User: The target is a CGCGG family rSAM-modified RiPP protein.

Target sequence: MSDTDTHDQTAEPITDEIHDNSWSANLEKPQYADDAELAVRDALVAIDHTTAGNHVNLVTHGDLGHPEEFLYDAIEREYGLDPEYVEQCGCGGHVTRVQVA

Starting nanobody, both chains numbered sequentially: QVQLVESGGGLVQAGGSLRLSCAASGRTFEDLSFGWFRQAPGKEREFVAAIRWLFGITYYADSVKGRFTISRDNAKNTVYLQMNSLKPEDTAVYYCAAGKFLFFVSFDGSYAYWGQGTQVTVSS

Backbone model:
Amino acid sequence: MSDTDTHDQTAEPITDEIHDNSWSANLEKPQYADDAELAVRDALVAIDHTTAGNHVNLVTHGDLGHPEEFLYDAIEREYGLDPEYVEQCGCGGHVTRVQVA
Amino acid sequence: QVQLVESGGGLVQAGGSLRLSCAASGRTFEDLSFGWFRQAPGKEREFVAAIRWLFGITYYADSVKGRFTISRDNAKNTVYLQMNSLKPEDTAVYYCAAGKFLFFVSFDGSYAYWGQGTQVTVSS
């Protein structure tokens, strides 16, 4: 299968399943390394697929820099909440926790 | 503070198409996410489609995926629902809804503003 067989210009969403528990979303995949807009879009998709009472840890690629610089304003605007910075993992990624109501 | 007015409903044959419009006024169109819901007689209101403000991320009920498309036109302060390949089971009153800070785009309780509805009737 060649890449030319996929004509959809939209990247596939990070999940299409509802997560009925707390989970981690992997935003460190190669497609995110230089595409902060895609990382933000998929962060919103991850939050949207997390049920009430659970959280999602958004693990963003280290090459994007600190997530407060590109991610947090979008989350505050769309959900009205303050994301929690957790840590930078040994892989270099940054972990942000979003608690879903 | 925000008024929503739906239009474009009517009678259509099965297999046909309709485009619903939802004109928003009062507050800026920005920062609002929108949803379409529908209610058939004797049934609970159900989610049809939603579009977020940021990135225009869209969500669809399984029953309409591939047939319906939600879109927004910020210049006209209007949200659309293009309905193709209509079936008799799509017959319902369709409501436009809007809100901010939406955790659950498919839950009607998430939306603060509602239109009065437009009737769609699909005959066989």

Advisor: All structures and binding changes here are computed predictions, not measurements.

User: What does the first trial, with nanobody mutations R52K, L54I, Y59F and F103R, do?

Advisor: On the target, R52 forms salt bridges with D48 and E78, L54 touches L44, A74 and E78, Y59 hydrogen-bonds to D48, and F103 rests on Y79, L81 and V100. The set is predicted to be strongly deleterious, leaving no reliable pose. Placing a charge on a hydrophobic patch may contribute.

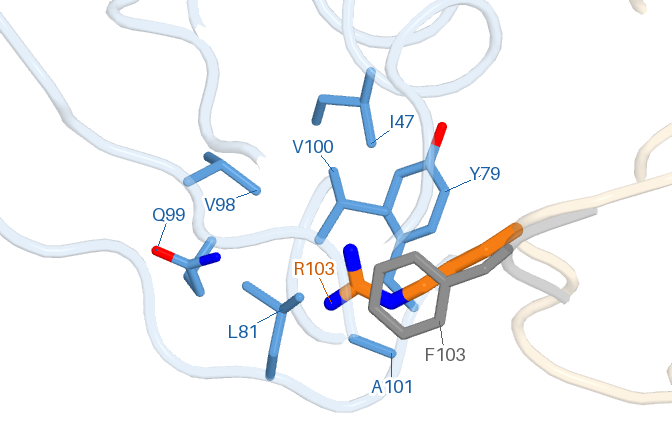
F103R near target Y79, L81 and V100, with the old side chain gray, the new one orange and target residues blue. In every panel, a dashed line is a polar contact in that particular model; only those that persist from model to model count as bonds in the text.

User: And F55L alone?

Advisor: F55 lies against target helix residues E37, V40, R41 and L44. Leucine ranks far lower, with no dependable placement. In this background, the larger ring may be needed to seat the loop.

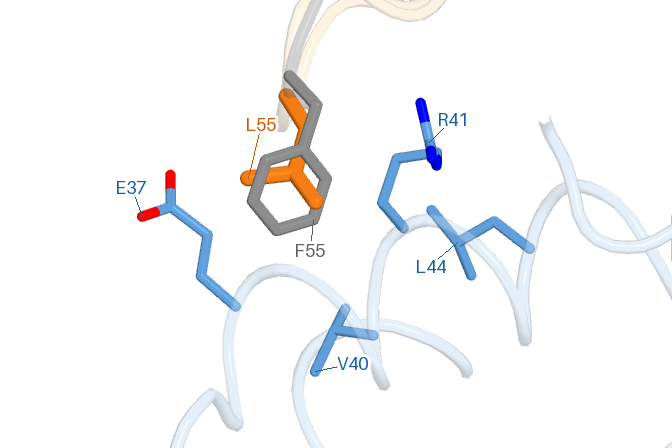
F55L beside target E37, V40, R41 and L44.

User: How about L54S, F55V, I57T and F103L?

Advisor: L54, F55 and I57 cluster around target L44, while F103 covers the Y79 patch. The combination is predicted to diminish binding sharply, and the pose becomes uncertain. Shrinking four side chains plausibly removes too much hydrophobic surface.

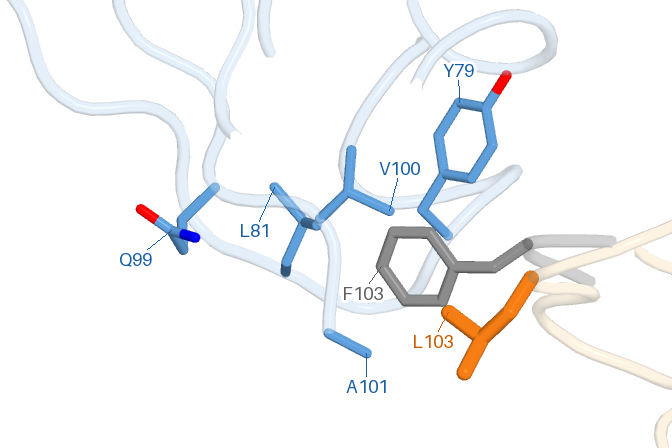
F103L near target Y79, L81 and V100.

User: What of R52A, F55L, F101L and F103W?

Advisor: R52 supplies the salt bridges, F55 meets the helix, and F101 and F103 flank target Y79. This ranks far lower, without a credible pose. Losing the salt bridges is one suspect, though F55L is already costly here.

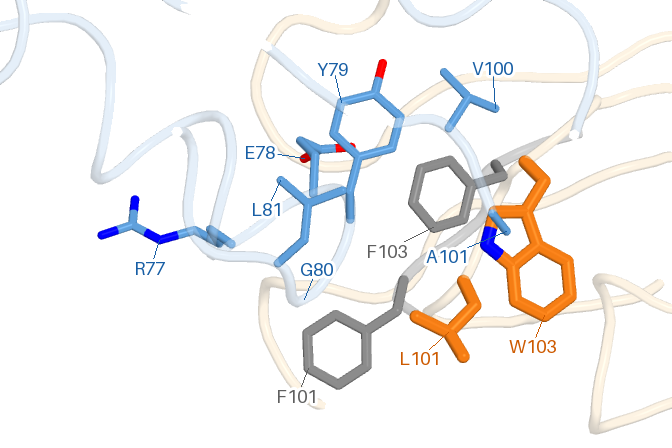
F103W and F101L near target R77, Y79 and L81.

User: What if F103L comes alone?

Advisor: It replaces the ring on target Y79, L81 and V100, and is predicted to be beneficial, becoming the best design so far. Leucine keeps Y79 and L81, while nanobody W53 gains a backbone hydrogen bond to target E78. A smaller hydrophobic residue may let the loops settle closer.

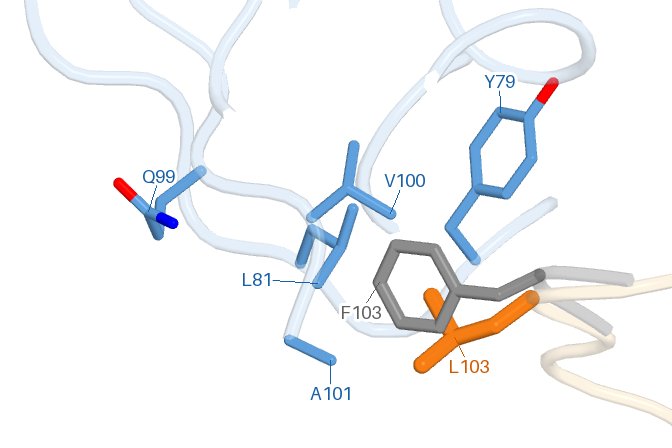
F103L beside target Y79, L81 and V100.

User: Building on that, I57L, Y59R and F101Y?

Advisor: I57 touches target R41, L44 and V45, Y59 bonds to D48, and F101 contacts R77, Y79 and G80. The trio ranks lower. L57 keeps its partners, but R59 only grazes D48 and Y101 leaves Y79, either of which could explain the drop.

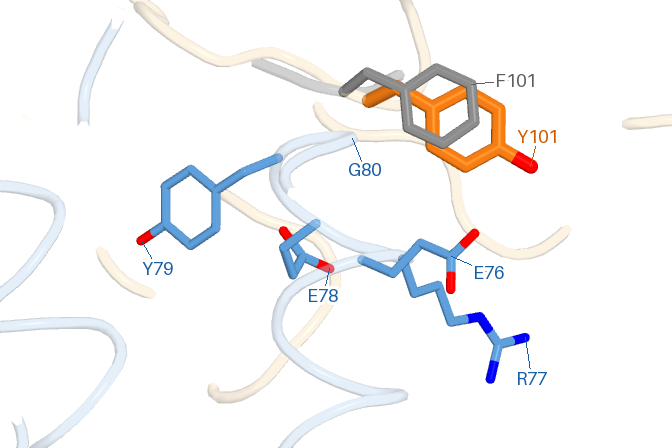
F101Y near target R77, Y79 and G80.

User: Next, R52K, L54I and F55Y?

Advisor: R52 pairs with the target's acids, while L54 and F55 cover its helices. These mutations are predicted to diminish binding greatly. Lysine preserves both salt bridges, but I54 retains only E78 and Y55 only V40, suggesting that charge pairing cannot make up for lost packing.

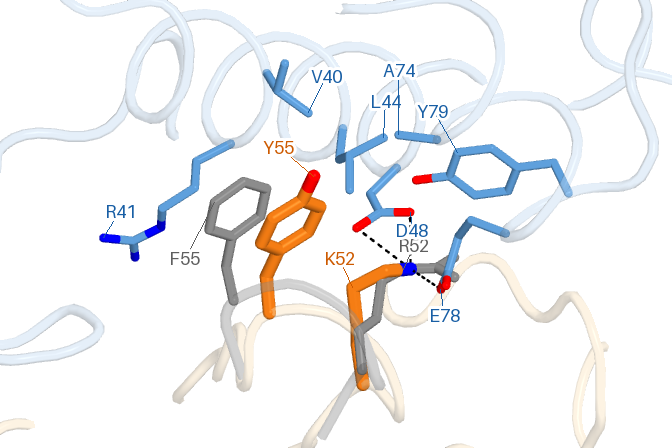
F55Y and R52K with target V40, L44, D48 and E78.

User: What happens with W53K, F55L and L102V?

Advisor: W53 and L102 make backbone hydrogen bonds with target E78, and F55 sits on the helix. The set is predicted to boost binding and is carried forward. K53 bonds to the backbone of target R77, L55 keeps E37, V40 and R41, and V102 makes little contact. Since F55L is costly alone in the starting design, the other changes apparently accommodate it.

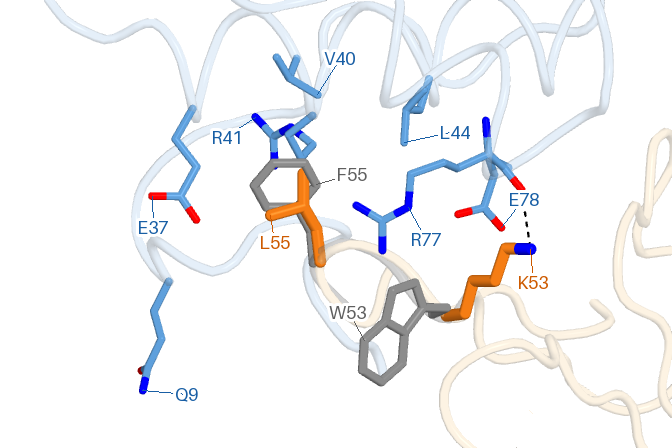
F55L and W53K near target V40, R41, R77 and E78.

User: Then S33T, Y59S, L103M and F104D?

Advisor: S33 bonds to target E78 and Y59 to D48, L103 occupies the Y79 patch, and F104 touches target A52 and V100. The result ranks far lower. The nanobody adopts a different pose, with M103 on target R41 and L44, and D104 near the like-charged E78. Both hydrogen bonds vanish, and they probably help orient it.

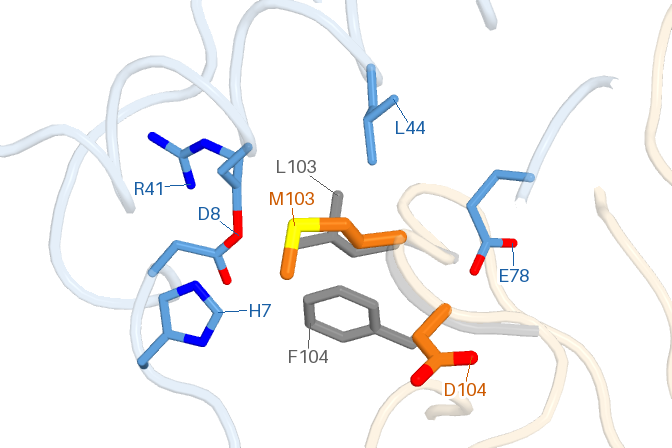
L103M and F104D near target R41, L44 and E78, with the old binder overlaid on the new pose.

User: And S33K, L55F, G99A and F104R?

Advisor: S33 bonds to target E78, L55 meets the helix, G99 has no steady partner, and F104 touches target A52 and V100. Together they are predicted to be deleterious. F55 regains L44, but R104 loses V100, and K33 bonds to the R77 backbone while nanobody K53 lets go. The lysines may compete for one site.

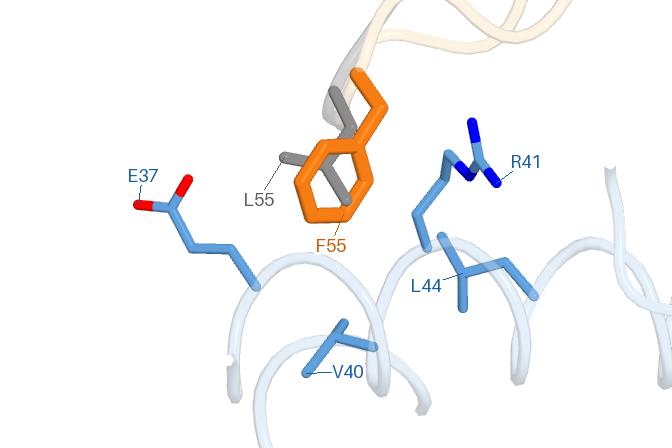
L55F against target E37, V40, R41 and L44.

User: What about R52H, L54I, T58L and F101L?

Advisor: R52 bridges target D48 and E78, L54 and F101 both touch R77, and T58 brushes D3 and D5. The variant ranks far lower, with no trustworthy pose. Histidine, shorter and mostly uncharged, is unlikely to sustain the salt bridges.

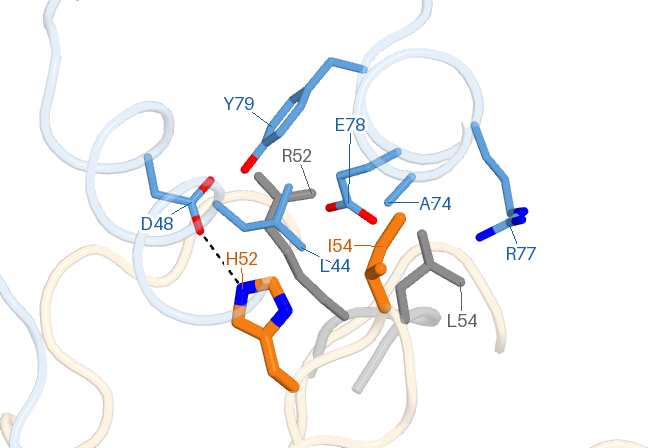
L54I and R52H near target D48, A74 and E78.

User: Y59L by itself?

Advisor: Y59 hydrogen-bonds to target D48 and leans on D48 and H49. The mutation is predicted to be strongly deleterious. Leucine keeps only H49, the pose shifts, and nanobody S33 loses its bond to E78. The tyrosine's reach and hydroxyl likely hold the alignment.

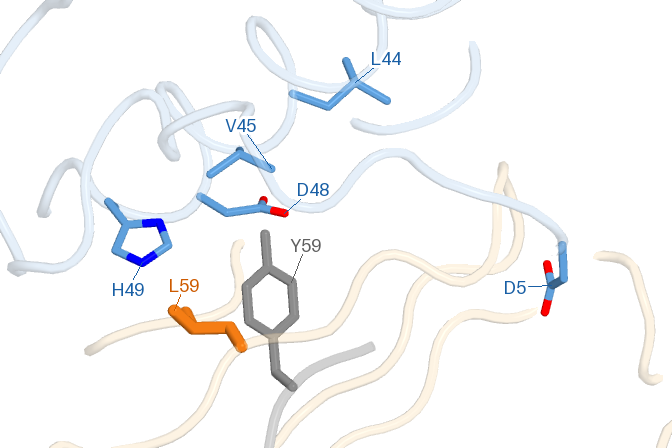
Y59L near target D48 and H49.

User: And just R52Q?

Advisor: R52 pairs with target D48 and E78 and rests against Y79. Glutamine is predicted to diminish binding severely, leaving the placement unresolved. It can hydrogen-bond but is neutral, which points to a need for positive charge between these acids.

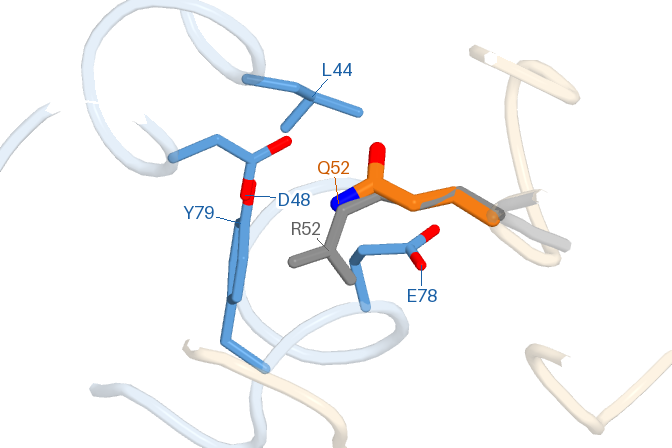
R52Q near target D48, E78 and Y79.

User: How do L54T, G56S, F104Q and S106R fare?

Advisor: L54 touches target A74, R77 and E78, F104 touches target A52 and V100, and G56 and S106 lack steady partners. The set ranks higher and becomes the best design so far. T54 adds a hydrogen bond to E78, and R106 bonds to H49 and the D48 backbone. Q104 keeps target A52, while S56 stays free. The new polar contacts may drive the gain, though none is tested alone.

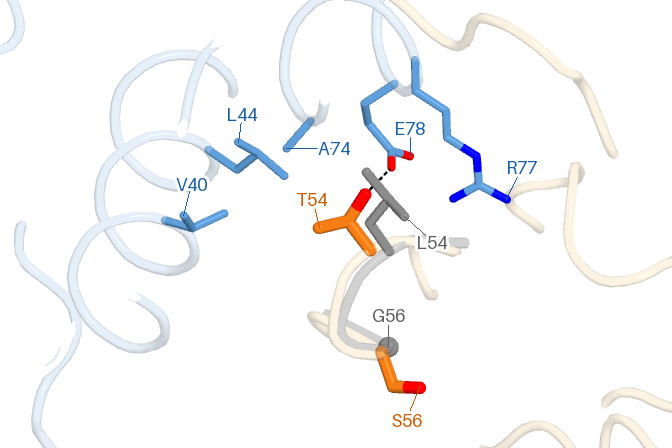
L54T and G56S near target L44, A74 and E78.

User: From there, T54N, L55Y, L103F and R106E?

Advisor: T54 bonds to target E78, L55 meets the helix, L103 spans Y79, L81, V100 and A101, and R106 holds D48 and H49. This ranks far lower. N54 and Y55 gain contacts, but F103 loses V100 and A101, and E106 disengages, perhaps repelled by D48.

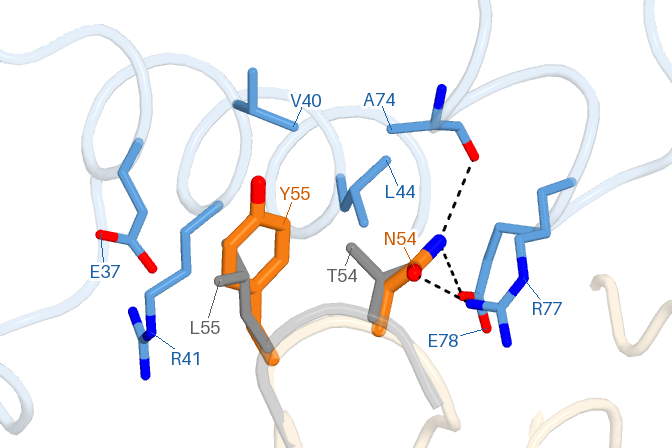
T54N and L55Y with target R41, L44, R77 and E78.

User: What about S33K, K53S and T54S?

Advisor: S33 and T54 bond to target E78, and K53 to the R77 backbone. The mutations are predicted to be highly deleterious, and no convincing pose emerges. Changing all three probably disrupts the hydrogen-bond network there.

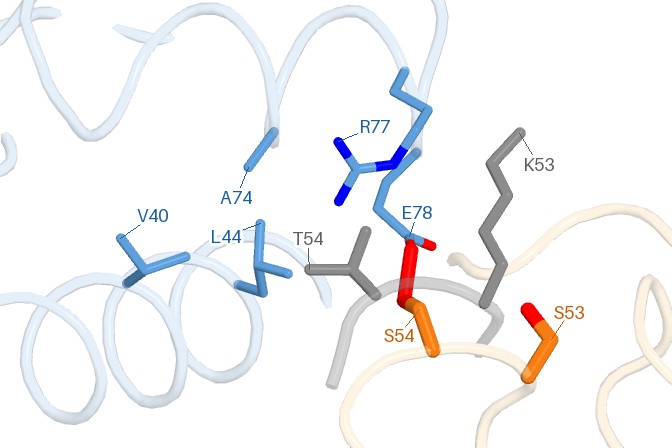
T54S and K53S near target L44, R77 and E78.

User: And D31W?

Advisor: D31 only skims target R77. Tryptophan ranks far lower, with no reliable pose. So faint a contact does not explain this, though added bulk or lost charge could matter.

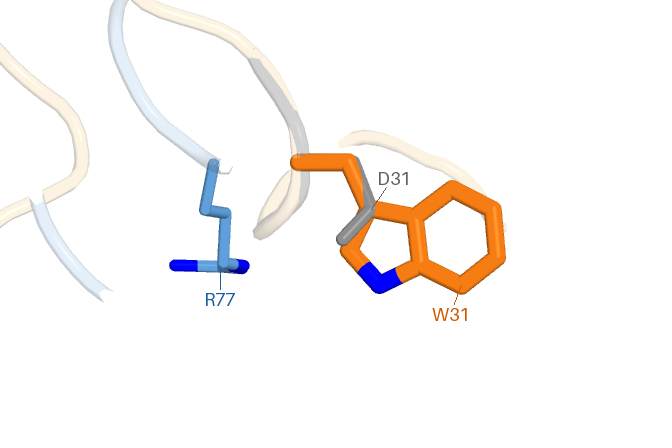
D31W near target R77.

User: Which design is best overall, and what does this target want?

Advisor: The best carries W53K, L54T, F55L, G56S, L102V, F103L, F104Q and S106R. It ranks far higher than the start, with a confidently predicted interface.

Final sequence: QVQLVESGGGLVQAGGSLRLSCAASGRTFEDLSFGWFRQAPGKEREFVAAIRKTLSITYYADSVKGRFTISRDNAKNTVYLQMNSLKPEDTAVYYCAAGKFVLQVRFDGSYAYWGQGTQVTVSS

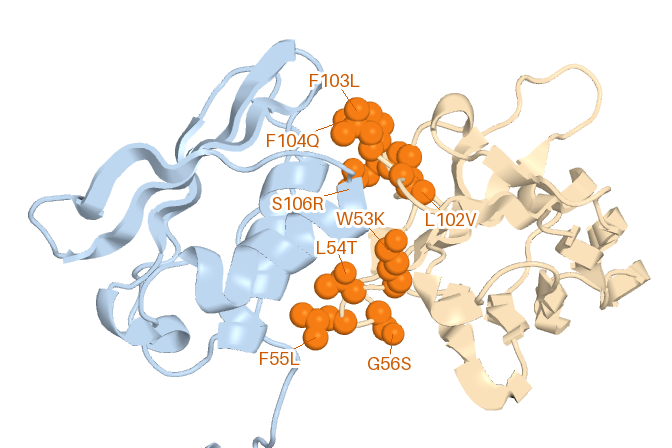
The final complex, with the target pale blue, the nanobody pale orange and the changed side chains as orange spheres.

The predictions favor a polar center around target D48 and E78. Nanobody R52 bridges both acids and Y59 bonds to D48, the two best supported by single mutations. Small hydroxyl residues at 33 and 54, K53 and R106 extend that network, though their evidence comes from combined changes.

On either side, they favor hydrophobic packing: L55 and I57 on the target helix around R41, F101 beside target Y79, and leucine over phenylalanine at 103. They disfavor a neutral residue at 52, leucine at 59 and tryptophan at 31. Sets with acids at 104 or 106 also rank lower, and the best size at 55 appears to depend on the rest of the design.